Designing a helical minibinder against a DUF721 domain

The surface covered by this binder was mostly helical, a stretch of leucine, valine and methionine side chains bordered by charged residues. It belonged to a DUF721 domain-containing protein from Candidatus Kryptonia. Everything said here about binding comes from computed structures and outcomes, with nothing measured.

Target sequence: MRKKGPTLLGEVLIELLKELGIEHKVKEEMALSCWGEVVGPYIARVSFAERVENGVLYVKVENPSWKHHLFMLRREIIKKINDHLKSNAIKEIVFIDVGQNFKNKV

Starting binder sequence: DREERREAARRLIRRLKRRARRKGEFAEEVFELLRELLEEELEEAEDDEEEREELELQLTMLNVAEKWFKKYQRKYLRLIRRFERRVLR

In silico complex, binder last:
Amino acid sequence: MRKKGPTLLGEVLIELLKELGIEHKVKEEMALSCWGEVVGPYIARVSFAERVENGVLYVKVENPSWKHHLFMLRREIIKKINDHLKSNAIKEIVFIDVGQNFKNKV
Amino acid sequence: DREERREAARRLIRRLKRRARRKGEFAEEVFELLRELLEEELEEAEDDEEEREELELQLTMLNVAEKWFKKYQRKYLRLIRRFERRVLR
Repeated sequence: MRKKGPTLLGEVLIELLKELGIEHKVKEEMALSCWGEVVGPYIARVSFAERVENGVLYVKVENPSWKHHLFMLRREIIKKINDHLKSNAIKEIVFIDVGQNFKNKV
Repeated sequence: DREERREAARRLIRRLKRRARRKGEFAEEVFELLRELLEEELEEAEDDEEEREELELQLTMLNVAEKWFKKYQRKYLRLIRRFERRVLR
């Protein structure tokens, strides 16, 4: 009879991250990989989580209209990200209009 | 005086390199073991979608941790080598 391995292995993984002194940074970086899952495919088409620094997630957005809409949902998105990651690693999201630096998004 | 300072710097640099390498070797061994165990659990989880989702998240976290730790270590060792060249030249 096998023990519930996912919970146990997950706890070992977290302890490893603590021992290596990278738990906070790894949890921040996880936000980049879960952006699409958290916000859904429609929003993921018009946005891209670029980087995270000091609890701030930087997200590129196709246009000002989407930037405005996502800003209004900001607190909800932060909660969803942190709930998904079971942490409080993300404290803020900054939405960047792609038109400010780049005209085109792929 | 100058030579004494250079020799002290050499000793410090060697200690920093050794410490970083030992920590890296330890971490790599543990990352590899955890990956094997998580992949085995994922294979055994077949129809349990919630368990599969959790295991995939843990594997993603492990992958992120491994990449970040290796990146940090390479950057740290590279910085030490640049200081070594500047100080000991």

The 89-residue binder laid two helices on the target. The first ran along the target's Leu9, Val12, Leu13, Leu16 and Leu20, and the second reached from its Pro6 across to its Val26 and Met30. A script chose replacements in the binder, and each variant was compared with the template, the best design up to that point.

The first variant had isoleucine in place of Leu16, tyrosine for Leu38, alanine for Glu51 and arginine for Thr60. The binder's Leu16 had no steady partner, while the others met the target's Leu9, Arg2 (by a salt bridge) and Met30, respectively. It scored above the starting design and became the template, carrying all four replacements forward. Tyr38 kept the contact with the target's Leu9 and hydrogen-bonded to its backbone, while Arg60 lay against its Met30 and formed a salt bridge with its Glu37. These polar links may have outweighed the bridge lost at position 51, though no replacement was tested alone.

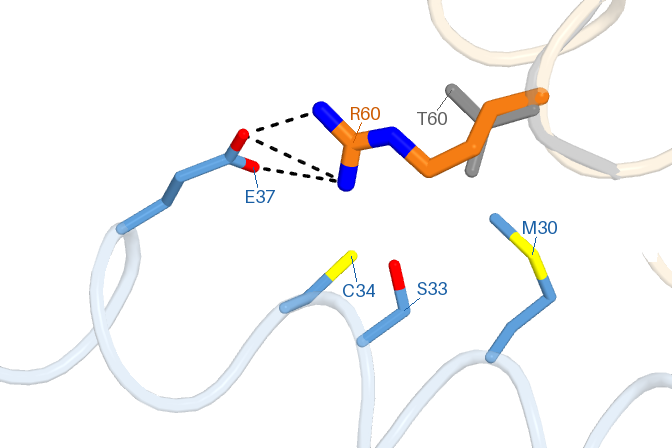
Arginine (orange, new) in place of Thr60 (gray, old), with the target's Met30, Ser33, Cys34 and Glu37 in blue. In every panel, a dashed line is a polar contact in that particular model; a bond that most other predictions lack is treated as absent in the text.

Next came histidine in place of Leu37, arginine for Tyr38, isoleucine for Ala65 and leucine for Phe69. The first two positions had covered the target's Leu9, and the others its Val26 and Leu20. The result scored far below the template. No reliable binding arrangement was predicted, perhaps because polar side chains made poor cover for a leucine.

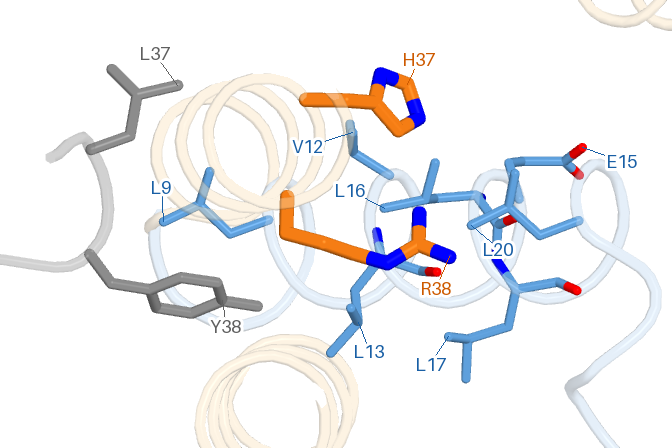
Arginine for Tyr38 and histidine for Leu37, superimposed on the template's pose, with target residues including Leu9, Val12 and Leu13.

Another variant put valine in place of Tyr38, tryptophan for Leu55, lysine for Val64 and isoleucine for Tyr72. In that order, the old residues had touched the target's Leu9, Pro6, Val26 with Met30, and Ile22. It scored far below the template, and its placement was uncertain. Valine lacks tyrosine's hydroxyl, and lysine brought charge to a nonpolar contact, so either could have contributed.

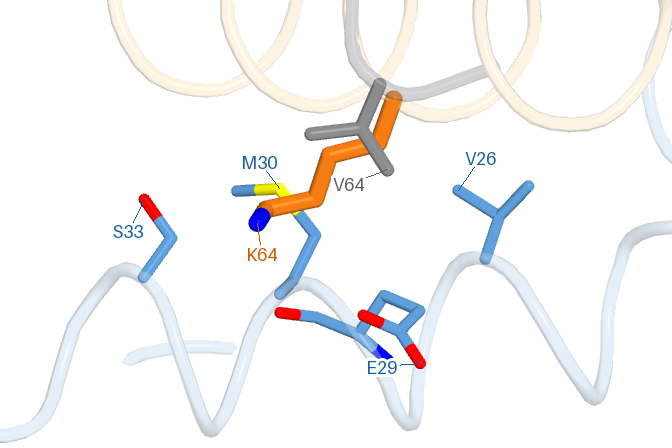
Lysine for Val64, superimposed on the template's pose, with the target's Val26, Glu29, Met30 and Ser33.

Isoleucine in place of Ala51 came with methionine for Leu57, tyrosine for Arg60 and tyrosine for Phe69. Ala51 had grazed the target's Pro6, Leu57 and Arg60 had shared its Met30, and Phe69 had covered its Leu20. This combination scored below the template. Ile51 reached the target's Lys3 and Pro6, and Tyr60 hydrogen-bonded to its Ser33, but the bridge to its Glu37 was gone and Met57 only brushed its Met30. The losses apparently outweighed the gains.

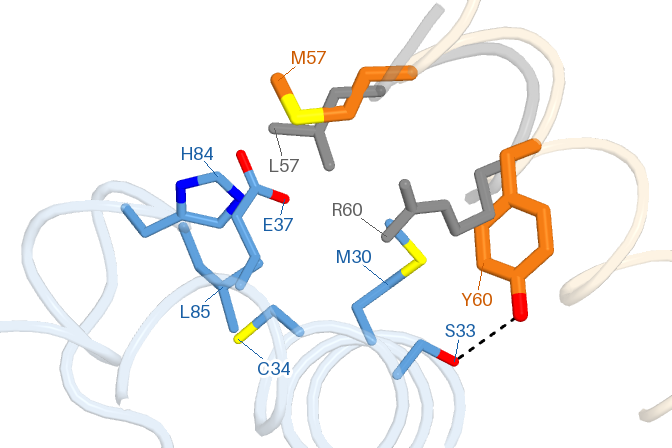
Tyrosine for Arg60 and methionine for Leu57, with target residues including Met30, Ser33, Glu37 and His84.

Aspartate then went in place of Glu41, glutamate for Asp48 and isoleucine for Leu62. Glu41 had rested on the target's Leu9 and Leu62 on its Leu13, while Asp48 sat in a loop without a steady partner. The variant scored far below the template. Asp41 traded its contact for a salt bridge to the target's Lys4, and the binder's Gln58 lost its hydrogen bonds to the backbone of the target's Pro6 and Gly10. Even conservative replacements seemed able to disturb the fit nearby.

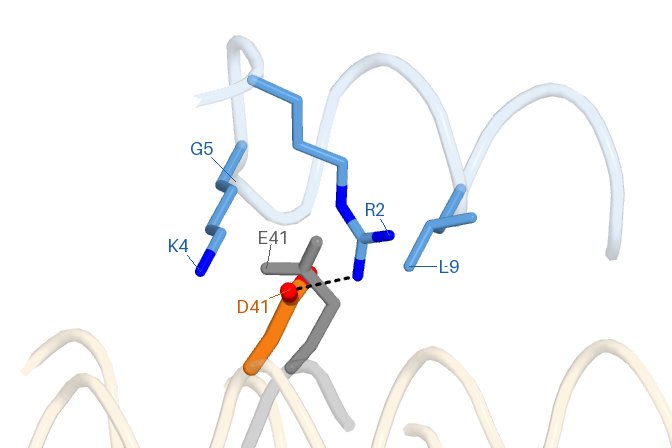
Aspartate for Glu41, with the target's Arg2, Lys4, Gly5 and Leu9.

The following variant had glutamate in place of Leu37, methionine for Arg60, valine for Leu62 and arginine for Ala65. These positions had met the target's Leu9, Met30 with Glu37, Leu13 and Val26, respectively. It scored far below the template and adopted a different pose. Val62 had no steady contact, and Arg65 paired with the target's Glu23 but came close to its like-charged Lys27. New charges on the hydrophobic face may have forced the rearrangement.

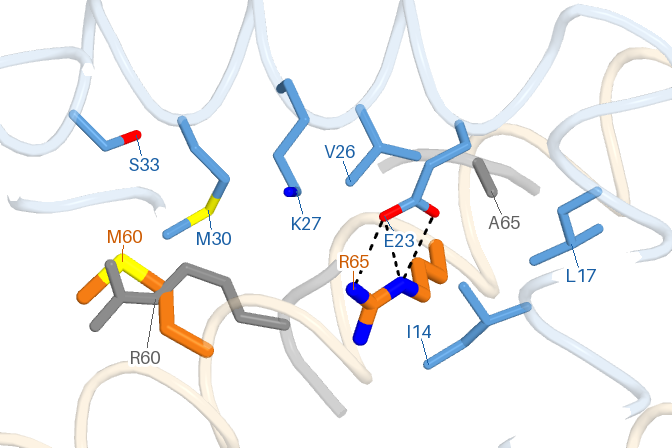
Arginine for Ala65 and methionine for Arg60, with target residues including Glu23, Val26, Lys27 and Met30.

Isoleucine in place of Leu34 was combined with aspartate for Glu41, phenylalanine for Met61 and arginine for Phe69. Met61 had nestled among the target's Leu13, Leu17 and Met30, and the others had touched its Val12, Leu9 and Leu20, respectively. Scoring far below the template, this variant had no dependable pose. A rigid ring may have fitted poorly where methionine could bend, and arginine was an unlikely partner for leucine.

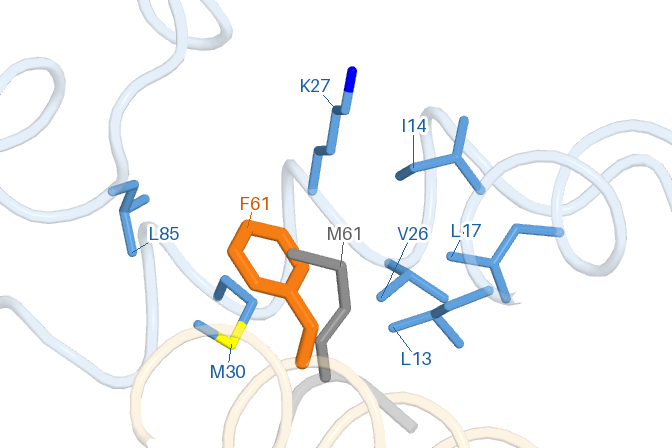
Phenylalanine for Met61, with target residues including Leu13, Leu17, Val26 and Met30.

Tyrosine was tried in place of both Lys23 and Ala65, with phenylalanine for Tyr38 and methionine for Leu55. Lys23 had brushed the target's Glu19, Ala65 had faced its Val26, and Tyr38 and Leu55 had met its Leu9 and Pro6. The variant scored far below the template and could not be placed with confidence. Crowding at position 65 was one possible cause.

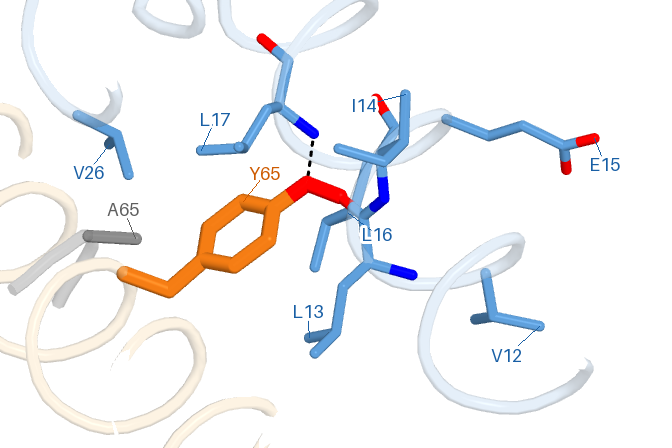
Tyrosine for Ala65, with target residues including Leu13, Leu16, Leu17 and Val26.

Isoleucine in place of Ala27 arrived with valine for Leu34, tyrosine for Leu62 and leucine for Ala65. The old side chains had lain against the target's Leu20, Val12, Leu13 and Val26, respectively. This set scored far below the template, with no trustworthy pose. Three of the replacements added bulk, which may have held the helices away from the target.

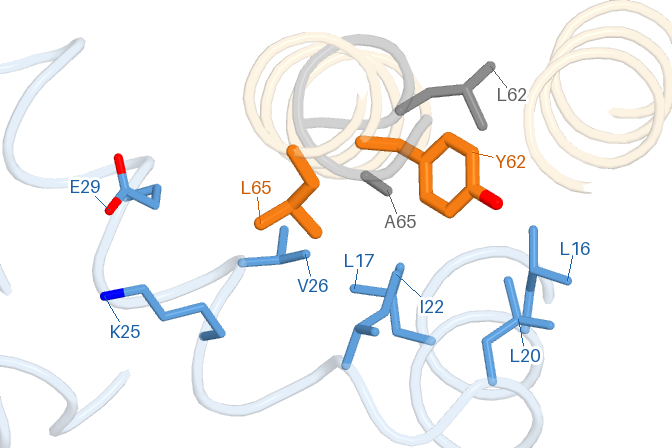
Leucine for Ala65 and tyrosine for Leu62, superimposed on the template's pose, with target residues including Leu17, Leu20 and Val26.

Arginine then went in place of Lys17, alanine for Val30 and glutamate for Trp68. Lys17 had no steady partner, Val30 had touched the target's Leu16, and Trp68 had lain across its Lys25 and Glu29. This variant scored above the template and succeeded it, with all three replacements retained. Ala30 kept its contact, and the binder's Phe26 now reached the target's Leu16 and Leu20, possibly because alanine left it room. Glu68 touched the target's Lys25, Val26 and Glu29, but its like charge beside Glu29 made its contribution unclear.

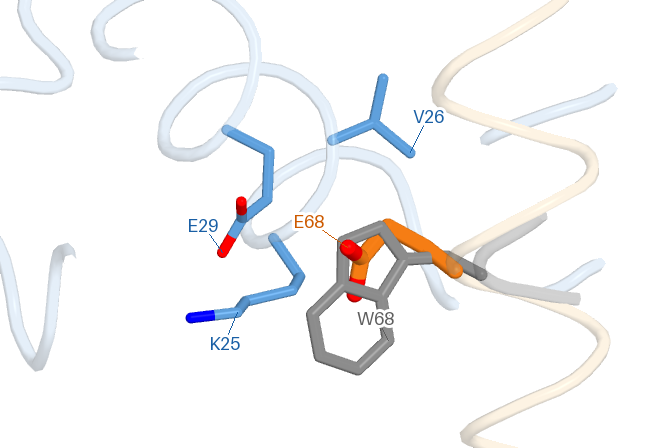
Glutamate for Trp68, with the target's Lys25, Val26 and Glu29.

The next variant had glutamate in place of Phe31, lysine for Arg60, aspartate for Glu68 and leucine for Tyr72. Phe31 had covered the target's Leu16 and Leu20, Arg60 had bridged to its Glu37, Glu68 had lain by its Lys25, Val26 and Glu29, and Tyr72 now lacked a steady partner. It scored far below the template, and no convincing complex emerged. Exchanging a ring for a charge against the target's leucines was a plausible cause.

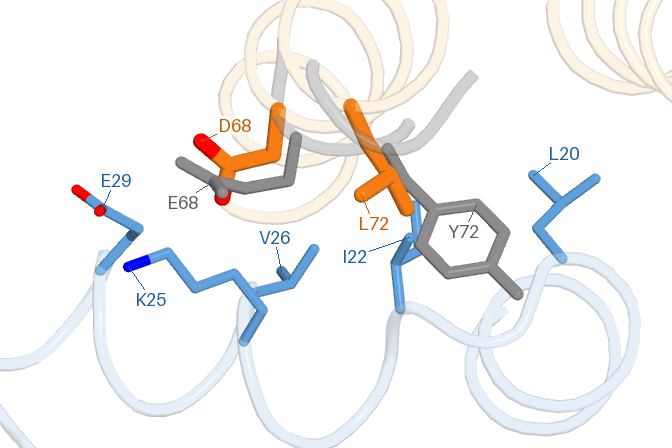
Aspartate for Glu68 and leucine for Tyr72, with target residues including Ile22, Lys25 and Glu29.

Phenylalanine in place of Tyr38 was joined by isoleucine for Leu55, lysine for Arg60 and leucine for Met61. Their predecessors had met the target's Leu9, Pro6, Glu37, and Leu13 with Leu17 and Met30, respectively. The outcome was a score below the template's. Lys60 preserved the salt bridge, but Phe38 could not hydrogen-bond, Ile55 left the target's Pro6, and Leu61 exchanged its Leu17 for Val26. The binder's Gln58 also lost its backbone bonds, so looser anchoring seemed likely.

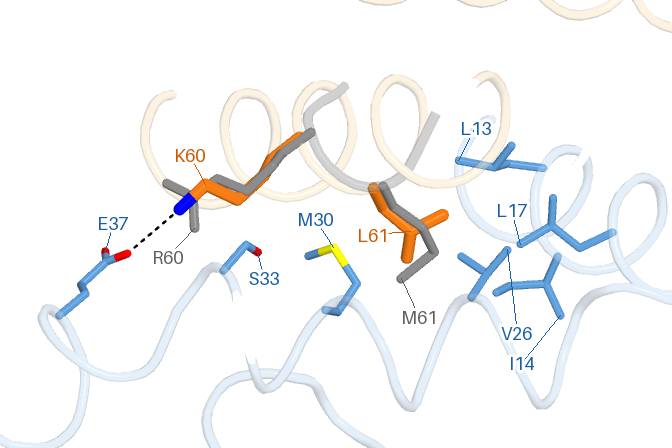
Leucine for Met61 and lysine for Arg60, with target residues including Leu13, Leu17, Met30 and Glu37.

Another set put glutamate in place of Leu55, tyrosine for Arg60, phenylalanine for Leu62 and arginine for Glu68. The originals had touched the target's Pro6, Glu37, Leu13, and Lys25 with Val26 and Glu29, respectively. It scored far below the template. Arg68 turned the like-charge pairing with the target's Glu29 into a salt bridge, yet the pose shifted, Glu55 had no steady partner and the bridge to the target's Glu37 disappeared. One repaired charge pair apparently could not compensate.

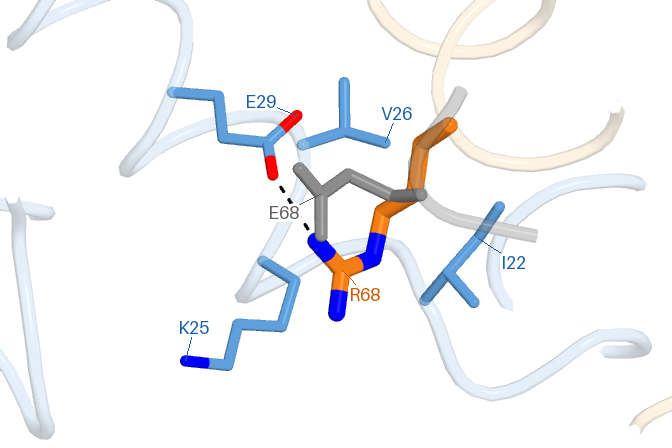
Arginine for Glu68, with the target's Ile22, Lys25, Val26 and Glu29.

Isoleucine in place of Val64 came with methionine for Phe69 and valine for Glu84. Val64 had touched the target's Val26 and Met30, Phe69 its Leu20, and Glu84 nothing steadily. The variant scored far below the template. Ile64 and Met69 kept those partners and added the target's Glu29 and Ile22, while the binder's Glu68 lost some contacts. These modest changes did not explain so large a drop.

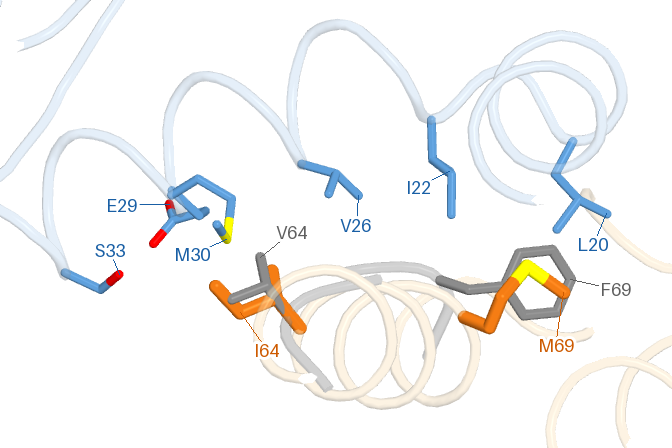
Isoleucine for Val64 and methionine for Phe69, with target residues including Leu20, Ile22, Val26 and Met30.

Valine returned in place of Ala30, with glycine for Leu37 and tryptophan for Ala51. These positions had touched the target's Leu16, Leu9 and, lightly, Pro6. This variant scored below the template. Trp51 lay against the target's Gly5 and Pro6, but Gly37 scarcely reached its Leu9, and the binder's Tyr38 lost its hydrogen bond. The binder's Phe26 also left the interface, supporting the idea that it needed a small neighbour at position 30.

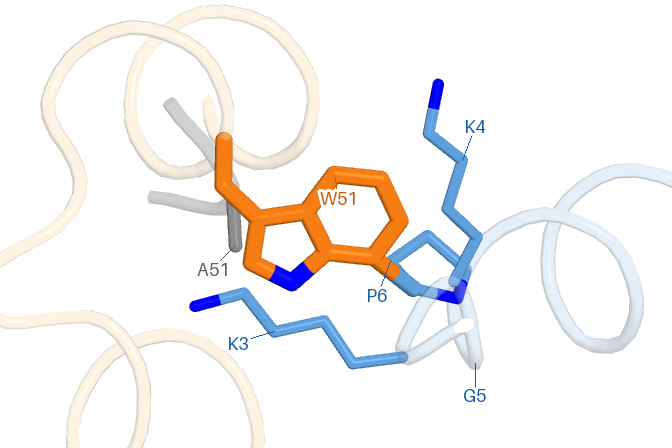
Tryptophan for Ala51, with the target's Lys3, Lys4, Gly5 and Pro6.

Tryptophan in place of Lys23 was combined with phenylalanine for Leu57, isoleucine for Val64 and glycine for Arg81. The first three had met the target's Leu20, Met30, and Val26 with Met30, while Arg81 had no steady partner. The variant scored about level with the template, which was kept. The larger hydrophobic side chains held the same partners, and Ile64 added the target's Glu29. Isoleucine alone was therefore an unlikely explanation for the earlier drop.

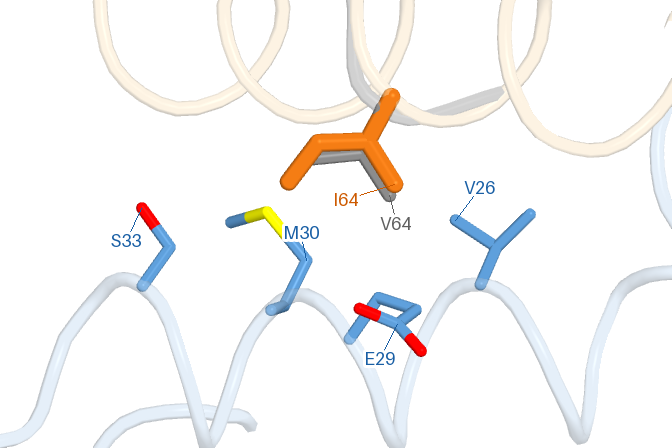
Isoleucine for Val64, with the target's Val26, Glu29, Met30 and Ser33.

Glutamate went in place of both Ala30 and Arg60, with phenylalanine for Leu37 and asparagine for Gln58. Ala30 and Leu37 had touched the target's Leu16 and Leu9, Arg60 had paired with its Glu37, and Gln58 had bonded to its backbone at Pro6 and Gly10. The score fell far below the template's. Asn58, probably too short, made only glancing contacts. Glu60 hydrogen-bonded to the target's Ser33 but lost the salt bridge, and Glu30 set a charge against its Leu16.

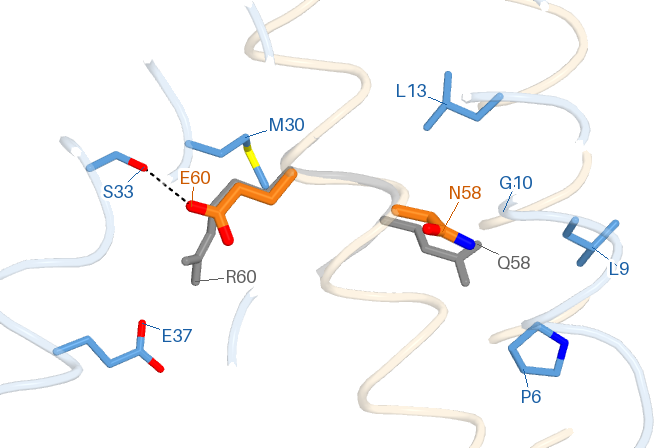
Asparagine for Gln58 and glutamate for Arg60, with target residues including Pro6, Gly10, Ser33 and Glu37.

Tryptophan was placed at both Lys23 and Glu68, with leucine in place of Phe26 and methionine for Phe69. Lys23, Phe26 and Phe69 had all met the target's Leu20, Phe26 also its Leu16, and Glu68 its Lys25, Val26 and Glu29. This variant scored far below the template. Leu26 made no steady contact, Trp68 missed the target's Val26, and Met69 reached its Leu20 and Ile22. Since Trp23 had been tolerated before, losing the phenylalanine rings was a likelier cause.

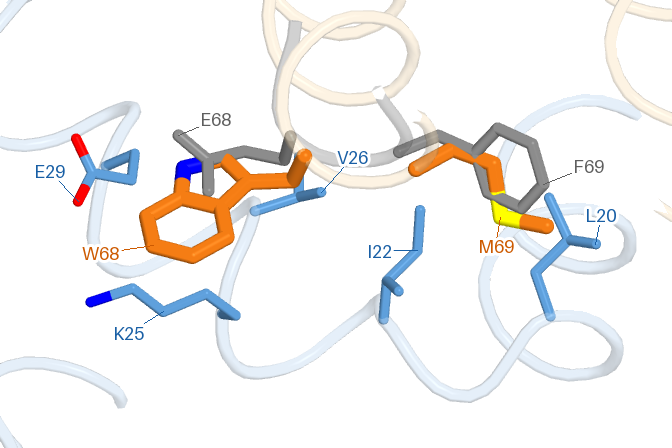
Tryptophan for Glu68 and methionine for Phe69, with the target's Leu20, Ile22, Lys25, Val26 and Glu29.

The best design overall was the template carrying Ile16, Arg17, Ala30, Tyr38, Ala51, Arg60 and Glu68. It scored far above the starting design, and its interface was predicted with confidence.

Final binder sequence: DREERREAARRLIRRIRRRARRKGEFAEEAFELLRELYEEELEEAEDDEEAREELELQLRMLNVAEKEFKKYQRKYLRLIRRFERRVLR

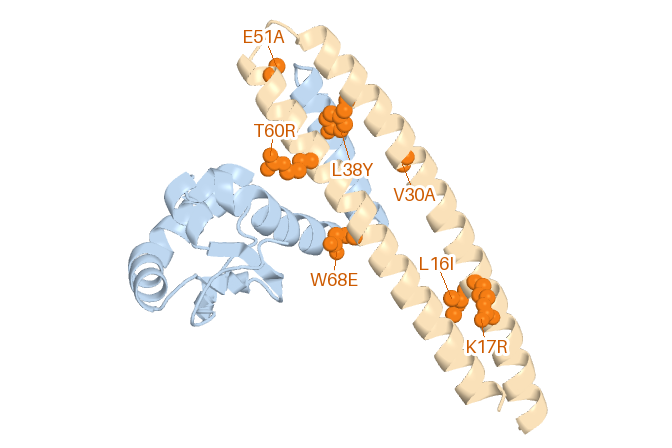
The whole final complex, with the target in pale blue, the binder in pale orange and side chains that differ from the start as orange spheres.

Because replacements always came in groups, preferences at single positions remained inferences. The predictions favored hydrophobic cover for the target's leucines: phenylalanines at binder positions 26, 31 and 69 around its Leu16 and Leu20, leucines at 34, 37 and 62 along its Leu9, Val12 and Leu13, and flexible Met61 among its Leu13, Leu17 and Met30. They also favored Leu55 against the target's Pro6 and small side chains at binder positions 30 and 65, whereas positions 23, 57 and 64 tolerated larger hydrophobic ones.

The favored polar anchors were the binder's Tyr38 and Gln58, bonded to the target's backbone, and Arg60, paired with the target's Glu37. The predictions argued against putting charges on the hydrophobic face, adding bulk at position 65, or giving up these anchors for new contacts at the rim.